Side-chain replacements in a minibinder directed at PxpA

A tyrosine, set in a loop between an aspartate and a phenylalanine, marks the site examined on the bacterial 5-oxoprolinase subunit PxpA. Beside it lie helices bearing alanines, leucines and acidic residues. All structures and effects described here were computed, with each effect judged from the modelled interface, and none was measured.

Target sequence: MEAKIDINCDLGEGIGIDAELMPYLGSCNIACGGHFGDKSSMSETIVLAKKHNVKIGAHPSFPDKENFGRRVIEISNSDLHQSLYQQLSEFKQICEEQNAKMHHIKLHGALYNLAACDAEIAALALDVFAQIQPDVKIYVPYNSAIALLADDYFPVVYEAFADRSYNADLSLVNRSHENAVITDKKTAFEQVSSILKTNKVKTIDGQQVTIYAETFCVHGDQPNALEILKYLHQCL

Starting minibinder: MTEKERRQHEIYQEIRRELKRFQREKGLTFREQIAQYAELYNEMKRLLSLSVEEFERRLYAKYRELVARYQ

Modelled complex:
């Protein structure tokens, strides 16, 4: 039995090809002003997603445009909480003004990774999510701290990455590693298929590790993003 | 998953359910609930290297500590 699969992508991040990517997506994660974006970019991206019937999610981050939210920054819990609340409140308000539903939340970059392994950061993020939209779907990695804490409170959607290599502990291989990003469309398809059909992913050191996923991310800023998305759309 | 890991997971899940029941009965706020959940999770992770018996004893001790804050 073949199930319809969701492919998601981070959008509203200034890469210039969002419109080209949208036809191949089931959902998108729109930058909320923390790592990139402003009201104009959020509004434009939401309008574009509506045109293509793409489910709309918030993509909040550490408030760090300089590093594109990809580094853990020195910030108090109170300030991080306030930043996330502001990002999500603004995004949700724009969705309401555009008559669009905020379908999910997916954290960005270093914050996504930190919440996966740091239960205090996970709890901080979940507290904000509860204040913004109770019962909102959250995209989280399988077997993560945030997934386990959230499971009794939020609809958890497990996410895997079509275009990133995995370590044995299900963390993503560091972007500095030459094999961190999968740019070959057939290789990306094989990884998605393996996860869907066997609930296993082949790690960079050759192990087969259990993983569950309901949505798969392709990063729009890699050189072959469009080709990968077209191939996944055609073959899945 | 080893038998040890499976049993530790089952113990963690049972204690987690007990904590949830307590939280509901005491009417804790969401913030209070998730903070206790985070403490329990962190304790569980710290204890994984121990025997199943010691894991269970210490994780229940953490549970009793969390509950005692509200009595």
């Amino acid at each position: 039995m073949e199930a319809k699969i969701d492919i998601n992508c981070d959008l509203g991040e200034g890469i210039g090809i969002d419109a080209e990517l949208m036809p191949y997506l089931g959902s998108c994660n729109i930058a909320c002003g923390g790592h990139f974006g402003d009201k104009s970019s959020m509004s434009e991206t939401i309008v574009l997603a509506k045109k293509h019937n793409v489910k709309i999610g918030a993509h909040p981050s550490f408030p760090d445009k300089e590093n594109f939210g990809r580094r853990v920054i020195e910030i108090s819990n109170s300030d991080l909480h306030q930043s996330l609340y502001q990002q999500l409140s603004e995004f949700k308000q724009i969705c309401e003004e555009q008559n669009a539903k905020m379908h999910h939340i997916k954290l960005h970059g270093a914050l996504y990774n930190l919440a996966a392994c740091d239960a205090e950061i996970a709890a901080l993020a979940l507290d904000v999510f509860a204040q913004i939209q109770p019962d909102v779907k959250i995209y989280v990695p399988y077997n993560s701290a945030i997934a386990l804490l959230a499971d009794d409170y939020f609809p958890v959607v497990y996410e895997a990455f079509a275009d990133r290599s995995y370590n044995a502990d299900l963390s993503l291989v560091n972007r500095s590693h030459e094999n961190a990003v999968i740019t070959d469309k057939k290789t990306a398809f094989e990884q998605v298929s393996s996860i869907l059909k066997t609930n296993k992913v082949k790690t960079i050191d050759g192990q087969q590790v259990t993983i569950y996923a309901e949505t798969f991310c392709v990063h729009g800023d890699q050189p072959n993003a469009l080709e990968i998305l077209k191939y996944l759309h055609q073959c899945l | 998953m080893t038998e040890k890991e499976r049993r530790q997971h089952e113990i963690y899940q049972e204690i987690r359910r007990e904590l949830k029941r307590f939280q509901r009965e005491k009417g804790l706020t969401f913030r209070e609930q998730i903070a206790q959940y985070a403490e329990l999770y962190n304790e569980m992770k710290r204890l994984l290297s121990l025997s199943v018996e010691e894991f269970e004893r210490r994780l229940y001790a953490k549970y009793r500590e969390l509950v005692a804050r509200y009595q």

The binder had 71 residues, and every higher residue number below belongs to the target. Its first helix presented R16 and K20 to target D152, while its second laid F30, I34, A38 and Y41 along a largely nonpolar surface. Each mutant was compared with the parent sequence, meaning the best design at that point.

R16V, in the first helix of the binder, left computed binding about the same. The arginine had formed a salt bridge with target D152 and a hydrogen bond to the backbone of L148, whereas the short, nonpolar valine made no lasting contact. Binder Y37 picked up a hydrogen bond to that same backbone, which may have offset the loss. The starting design remained the parent sequence.

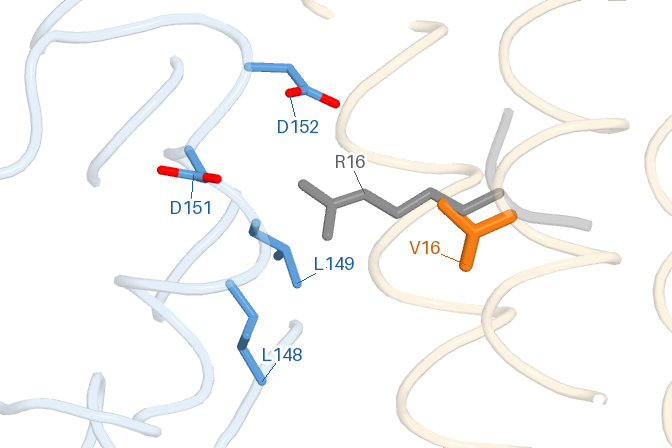
R16V is shown near target L148, L149, D151 and D152, with the old side chain in gray, the new one in orange and target residues in blue. These views use one predicted model apiece and draw its polar contacts as dashes; the discussion ignores those that don't recur across predictions.

Y41E, in the second helix, was computed to be unfavorable. The tyrosine had rested against target A119, A145, L148 and L149, and glutamate reached all of these except L149. A charged carboxylate was probably a poor substitute for a broad ring among these nonpolar side chains. Y41 was retained.

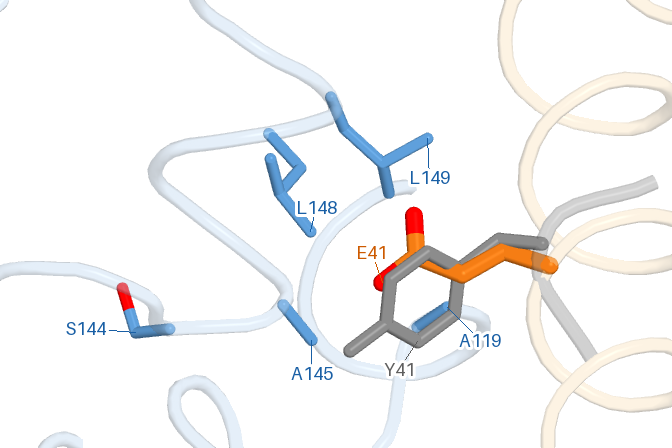
Position 41 in Y41E is shown with target A119, S144, A145, L148 and L149.

With R16K/I34S/A38M, predicted affinity decreased sharply. The mutant could not be placed reliably on the target, so its contacts could not be read. In the parent sequence, I34 of the second helix had lain against target A123, L126, L149 and Y153, and A38 against A119. A small polar serine may have left the first patch uncovered, or methionine may have crowded the second, but neither effect could be separated from the other or from R16K. The mutant was dropped.

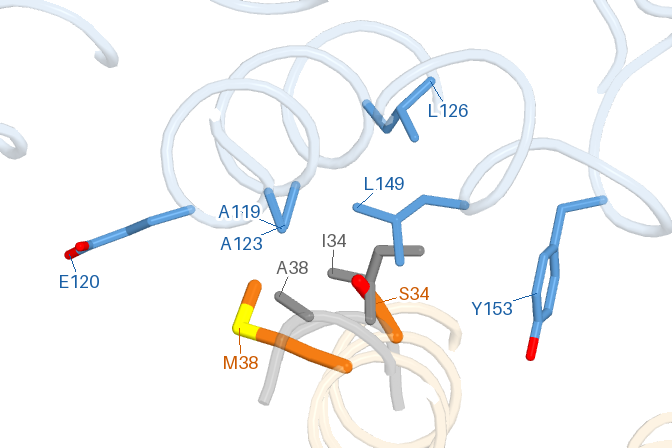
I34S and A38M are shown with target A119, E120, A123, L126, L149 and Y153.

The predicted effect of A38V alone was positive. Alanine had touched only target A119, and valine extended the contact to E120, although binder I34 lost touch with L126. The added methyl groups plausibly filled a little spare room between the binder's second helix and the target. This mutant became the parent sequence.

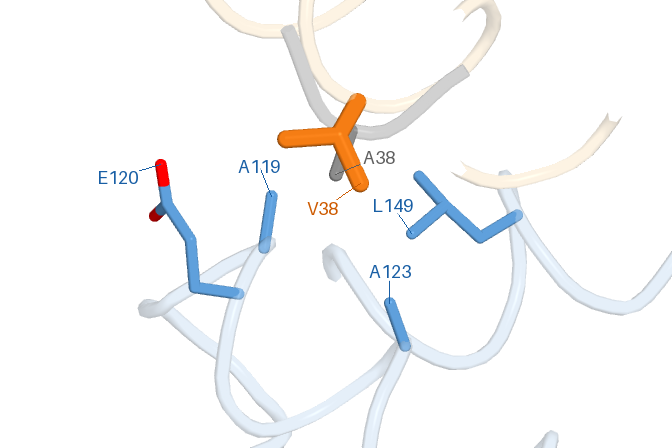
A38V is shown beside target A119, E120, A123 and L149.

K20L/F30L/R31S was strongly disfavored by the calculation, which gave no dependable arrangement of the complex. Binder K20 and R31 had formed salt bridges with target D152 and D127, respectively, and F30 had contacted L126, D127, A130, Y153 and F154. The replacements removed positive charges facing an acidic surface and shrank a well-surrounded side chain. Any of these changes could have contributed, and none was kept.

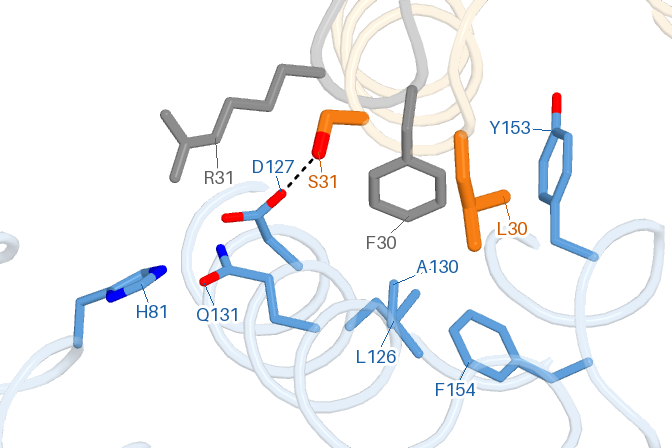
F30L and R31S are shown with target H81, L126, D127, A130, Q131, Y153 and F154.

For Y37W, in the second helix, the predicted effect was essentially neutral. Tyrosine had hydrogen-bonded to target D152 and leaned on D152 and Y153. Tryptophan instead lay against L149 and Y153 and hydrogen-bonded to the latter, while binder F30 lost its contact with D127. The larger ring appeared to trade one set of interactions for another of similar worth, and the parent sequence was unchanged.

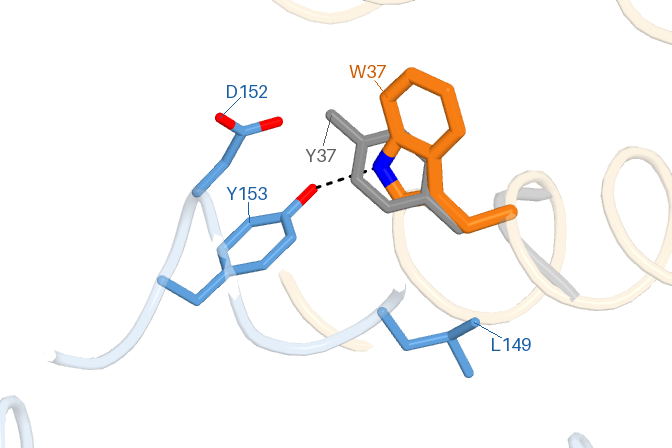
Y37W is shown next to target L149, D152 and Y153.

Computed binding hardly moved with Q13R/Q23M/V38A. In the first helix, Q13 had only grazed target L148 and arginine found no steady partner, while position 23 stayed at the fringe of Y153. Returning to alanine at position 38 gave up the E120 contact and restored that of binder I34 with L126. The salt bridge from binder K20 to D152 also disappeared. Given the earlier gain from valine, the other replacements may have compensated for its removal, but the contacts did not show how. The parent sequence kept V38.

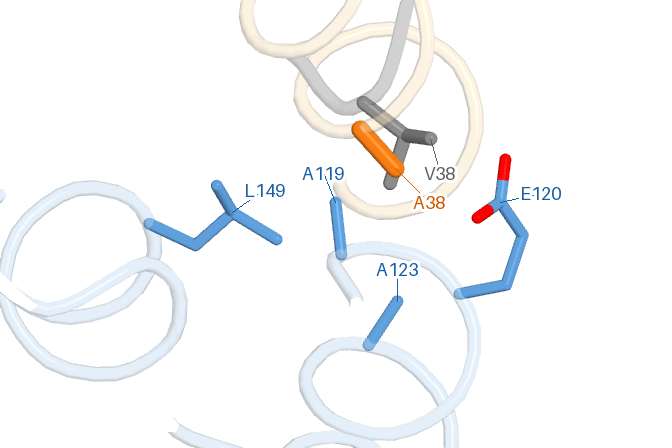
The V38A replacement is shown with target A119, E120, A123 and L149.

F30N was computed to be highly unfavorable and yielded no trustworthy model of the bound state. This single replacement, in the second helix, exchanged the ring that had spanned target L126, A130, Y153 and F154 for a small polar amide. The result suggested that covering this hydrophobic pocket was central to the interface. The mutant was discarded.

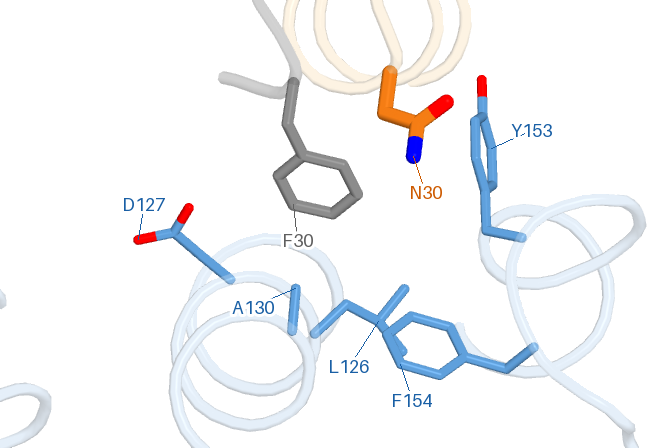
F30N is shown among target L126, D127, A130, Y153 and F154.

When F30M was made, computed binding went down. Methionine preserved the ring's contacts with target A130, Y153 and F154 but missed L126 and D127. Nearby, binder R31 no longer lay against D127, and L149 was contacted by V38 instead of I34. A flexible nonpolar chain seemed able to occupy part of the pocket without filling it as a flat ring did. Phenylalanine stayed in place.

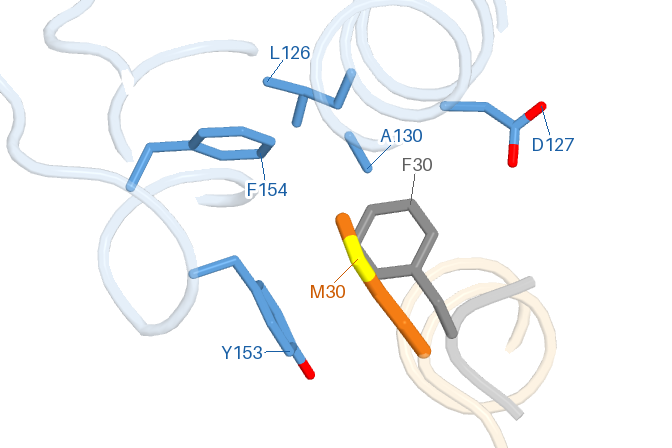
Position 30 in F30M is shown with target L126, D127, A130, Y153 and F154.

The predicted effect of F30Y was negative. Of the target residues that had surrounded phenylalanine, tyrosine contacted only Y153. The salt bridge from binder R16 to D152 was lost, as was the packing of R31 on D127 and of I34 on L149. The added hydroxyl probably did not fit the nonpolar pocket and shifted the binder, implying that an aromatic ring was not sufficient in itself. This mutant was also set aside.

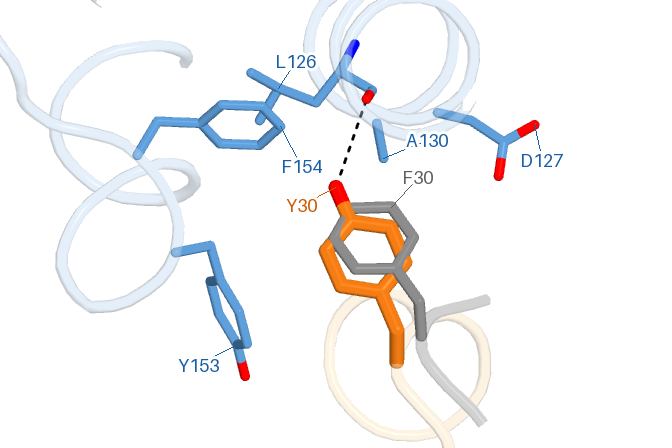
F30Y is shown alongside target L126, D127, A130, Y153 and F154.

R16E caused a large decrease in predicted affinity. Glutamate formed neither the salt bridge with target D152 nor the hydrogen bond to the L148 backbone, and merely brushed L148. Contacts of binder F30 with D127 and I34 with L149 were lost too, along with the hydrogen bond from Y37 to D152. Because neutral valine had been tolerated here, repulsion from target D151 and D152 was a likelier cause than the absence of arginine. R16 was retained.

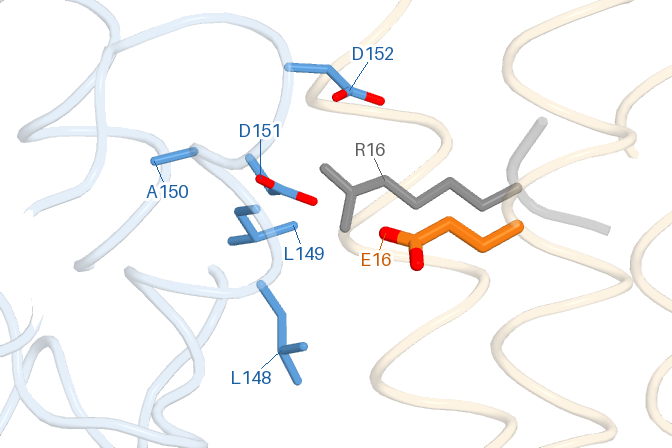
R16E is shown near target L148, L149, A150, D151 and D152.

Computed binding went down steeply for Q33L/I34W/V38Y, and the position of the binder became uncertain. All of these replacements lay in the second helix. Leucine could not reproduce the hydrogen bond from Q33 to target Y153, and bulky rings replaced the compact side chains that had fitted against A123, L149 and Y153 (I34) and against A119 and E120 (V38). Crowding was a plausible explanation, though no single replacement could be blamed. The parent sequence stood.

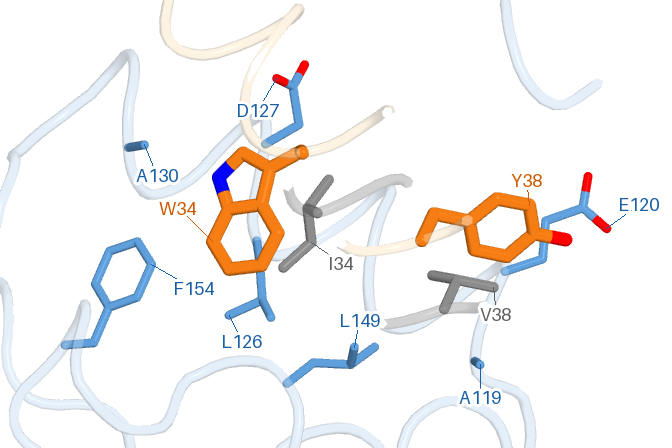
I34W and V38Y are shown with target A119, E120, L126, D127, A130, L149 and F154.

Q13K/R31W/V38L was heavily disfavored by the calculation. Lysine lost the faint contact of Q13 with target L148, while leucine touched A119 and E120 as valine had. Tryptophan lay against A123 and D127 but could not form the arginine's salt bridge with D127. Binder K20 exchanged its salt bridge with D152 for a backbone hydrogen bond, and the hydrogen bond to Y153 passed from Q33 to Q23. Lost charge pairing and added bulk may both have mattered, but they were not tested apart. The mutant was not carried forward.

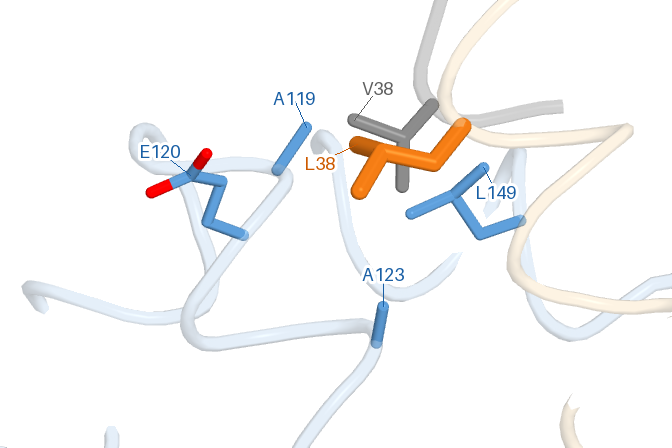
The V38L replacement is shown beside target A119, E120, A123 and L149.

Y37Q increased predicted affinity. Glutamine gave up the tyrosine's hydrogen bond to target D152 and only skimmed L149 and Y153, so its own contacts did not explain the gain. In the first helix, however, R16 gained a salt bridge with D151, K20 settled against Y153, and Q23 hydrogen-bonded to Y153. The R16 bond to the L148 backbone and the K20 salt bridge with D152 were lost. Removing the ring, which neither tyrosine nor tryptophan had done, may have let that helix sit better. This mutant became the parent sequence.

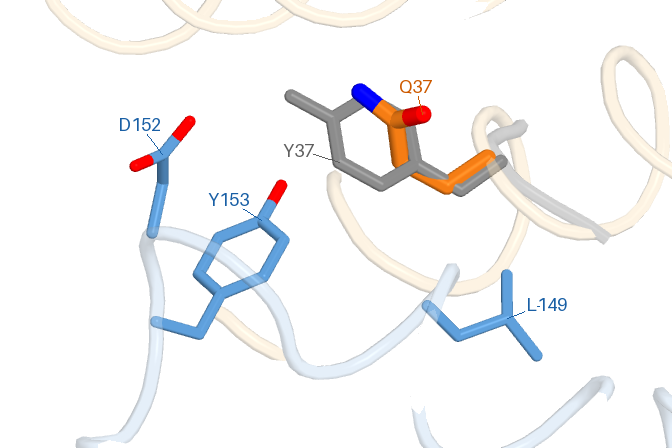
Y37Q is shown with target L149, D152 and Y153.

H9M/R16K/Q23M, all in the first helix, was computed to be favorable. Methionine at position 9 made firm nonpolar contact with target L148, where histidine had only skirted N143 and L148. K16 kept the salt bridge with D151, lost that with D152, and moved its backbone hydrogen bond from D151 to L148. M23 gave up the hydrogen bond to Y153, while binder Q13 gained one to D151. Better coverage of L148 may have helped, but the gain belonged to the replacements as a group, and they were kept together.

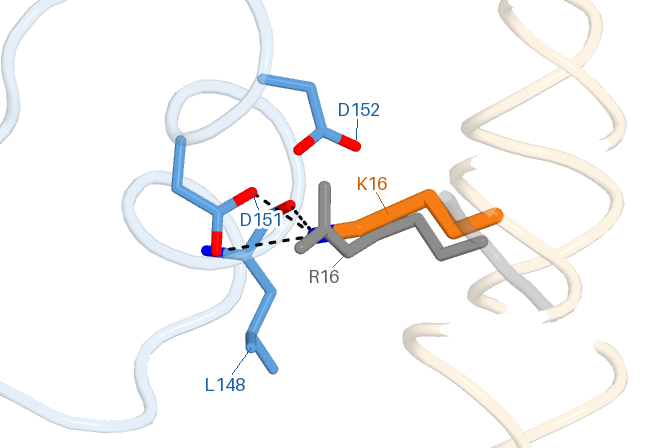
The R16K replacement is shown near target L148, D151 and D152.

That mutant was the best design overall. It differed from the start by H9M/R16K/Q23M/Y37Q/A38V, had much stronger predicted binding, and was modelled on the target with confidence.

Final minibinder: MTEKERRQMEIYQEIKRELKRFMREKGLTFREQIAQQVELYNEMKRLLSLSVEEFERRLYAKYRELVARYQ

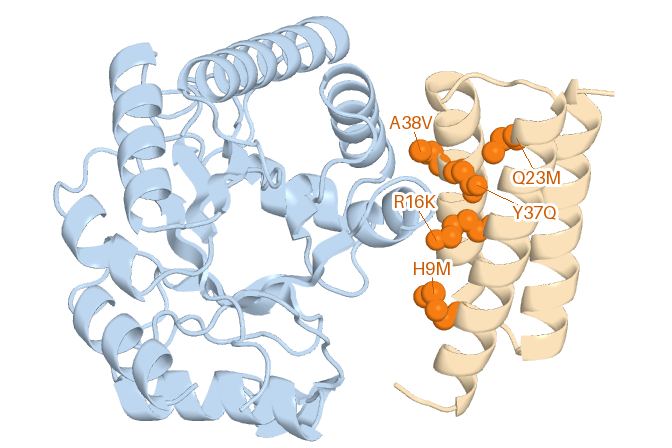
The whole final complex is shown with the target in pale blue, the binder in pale orange and the side chains that differ from the start as orange spheres.

Taken together, the predictions favored a nonpolar core on the binder's second helix. Phenylalanine at position 30, against target L126, A130, Y153 and F154, outperformed methionine, tyrosine and especially asparagine. Tyrosine suited position 41, over A119, A145 and L148, better than glutamate, and valine was favored at position 38 when compared directly with alanine. I34 completed the core, and both combinations that altered it fared badly, as did those with residues larger than valine at position 38, although these effects were not isolated.

Around that core, the favored design placed positive side chains opposite target aspartates, with R31 at D127, K16 at D151 and K20 near D152. It also hydrogen-bonded Q33 to Y153 and covered L148 with M9 and Y12. At position 37, the predictions preferred glutamine to either ring tried. What they most clearly advised against was a negative charge at position 16 or 41, and any loss of the close hydrophobic fit at position 30.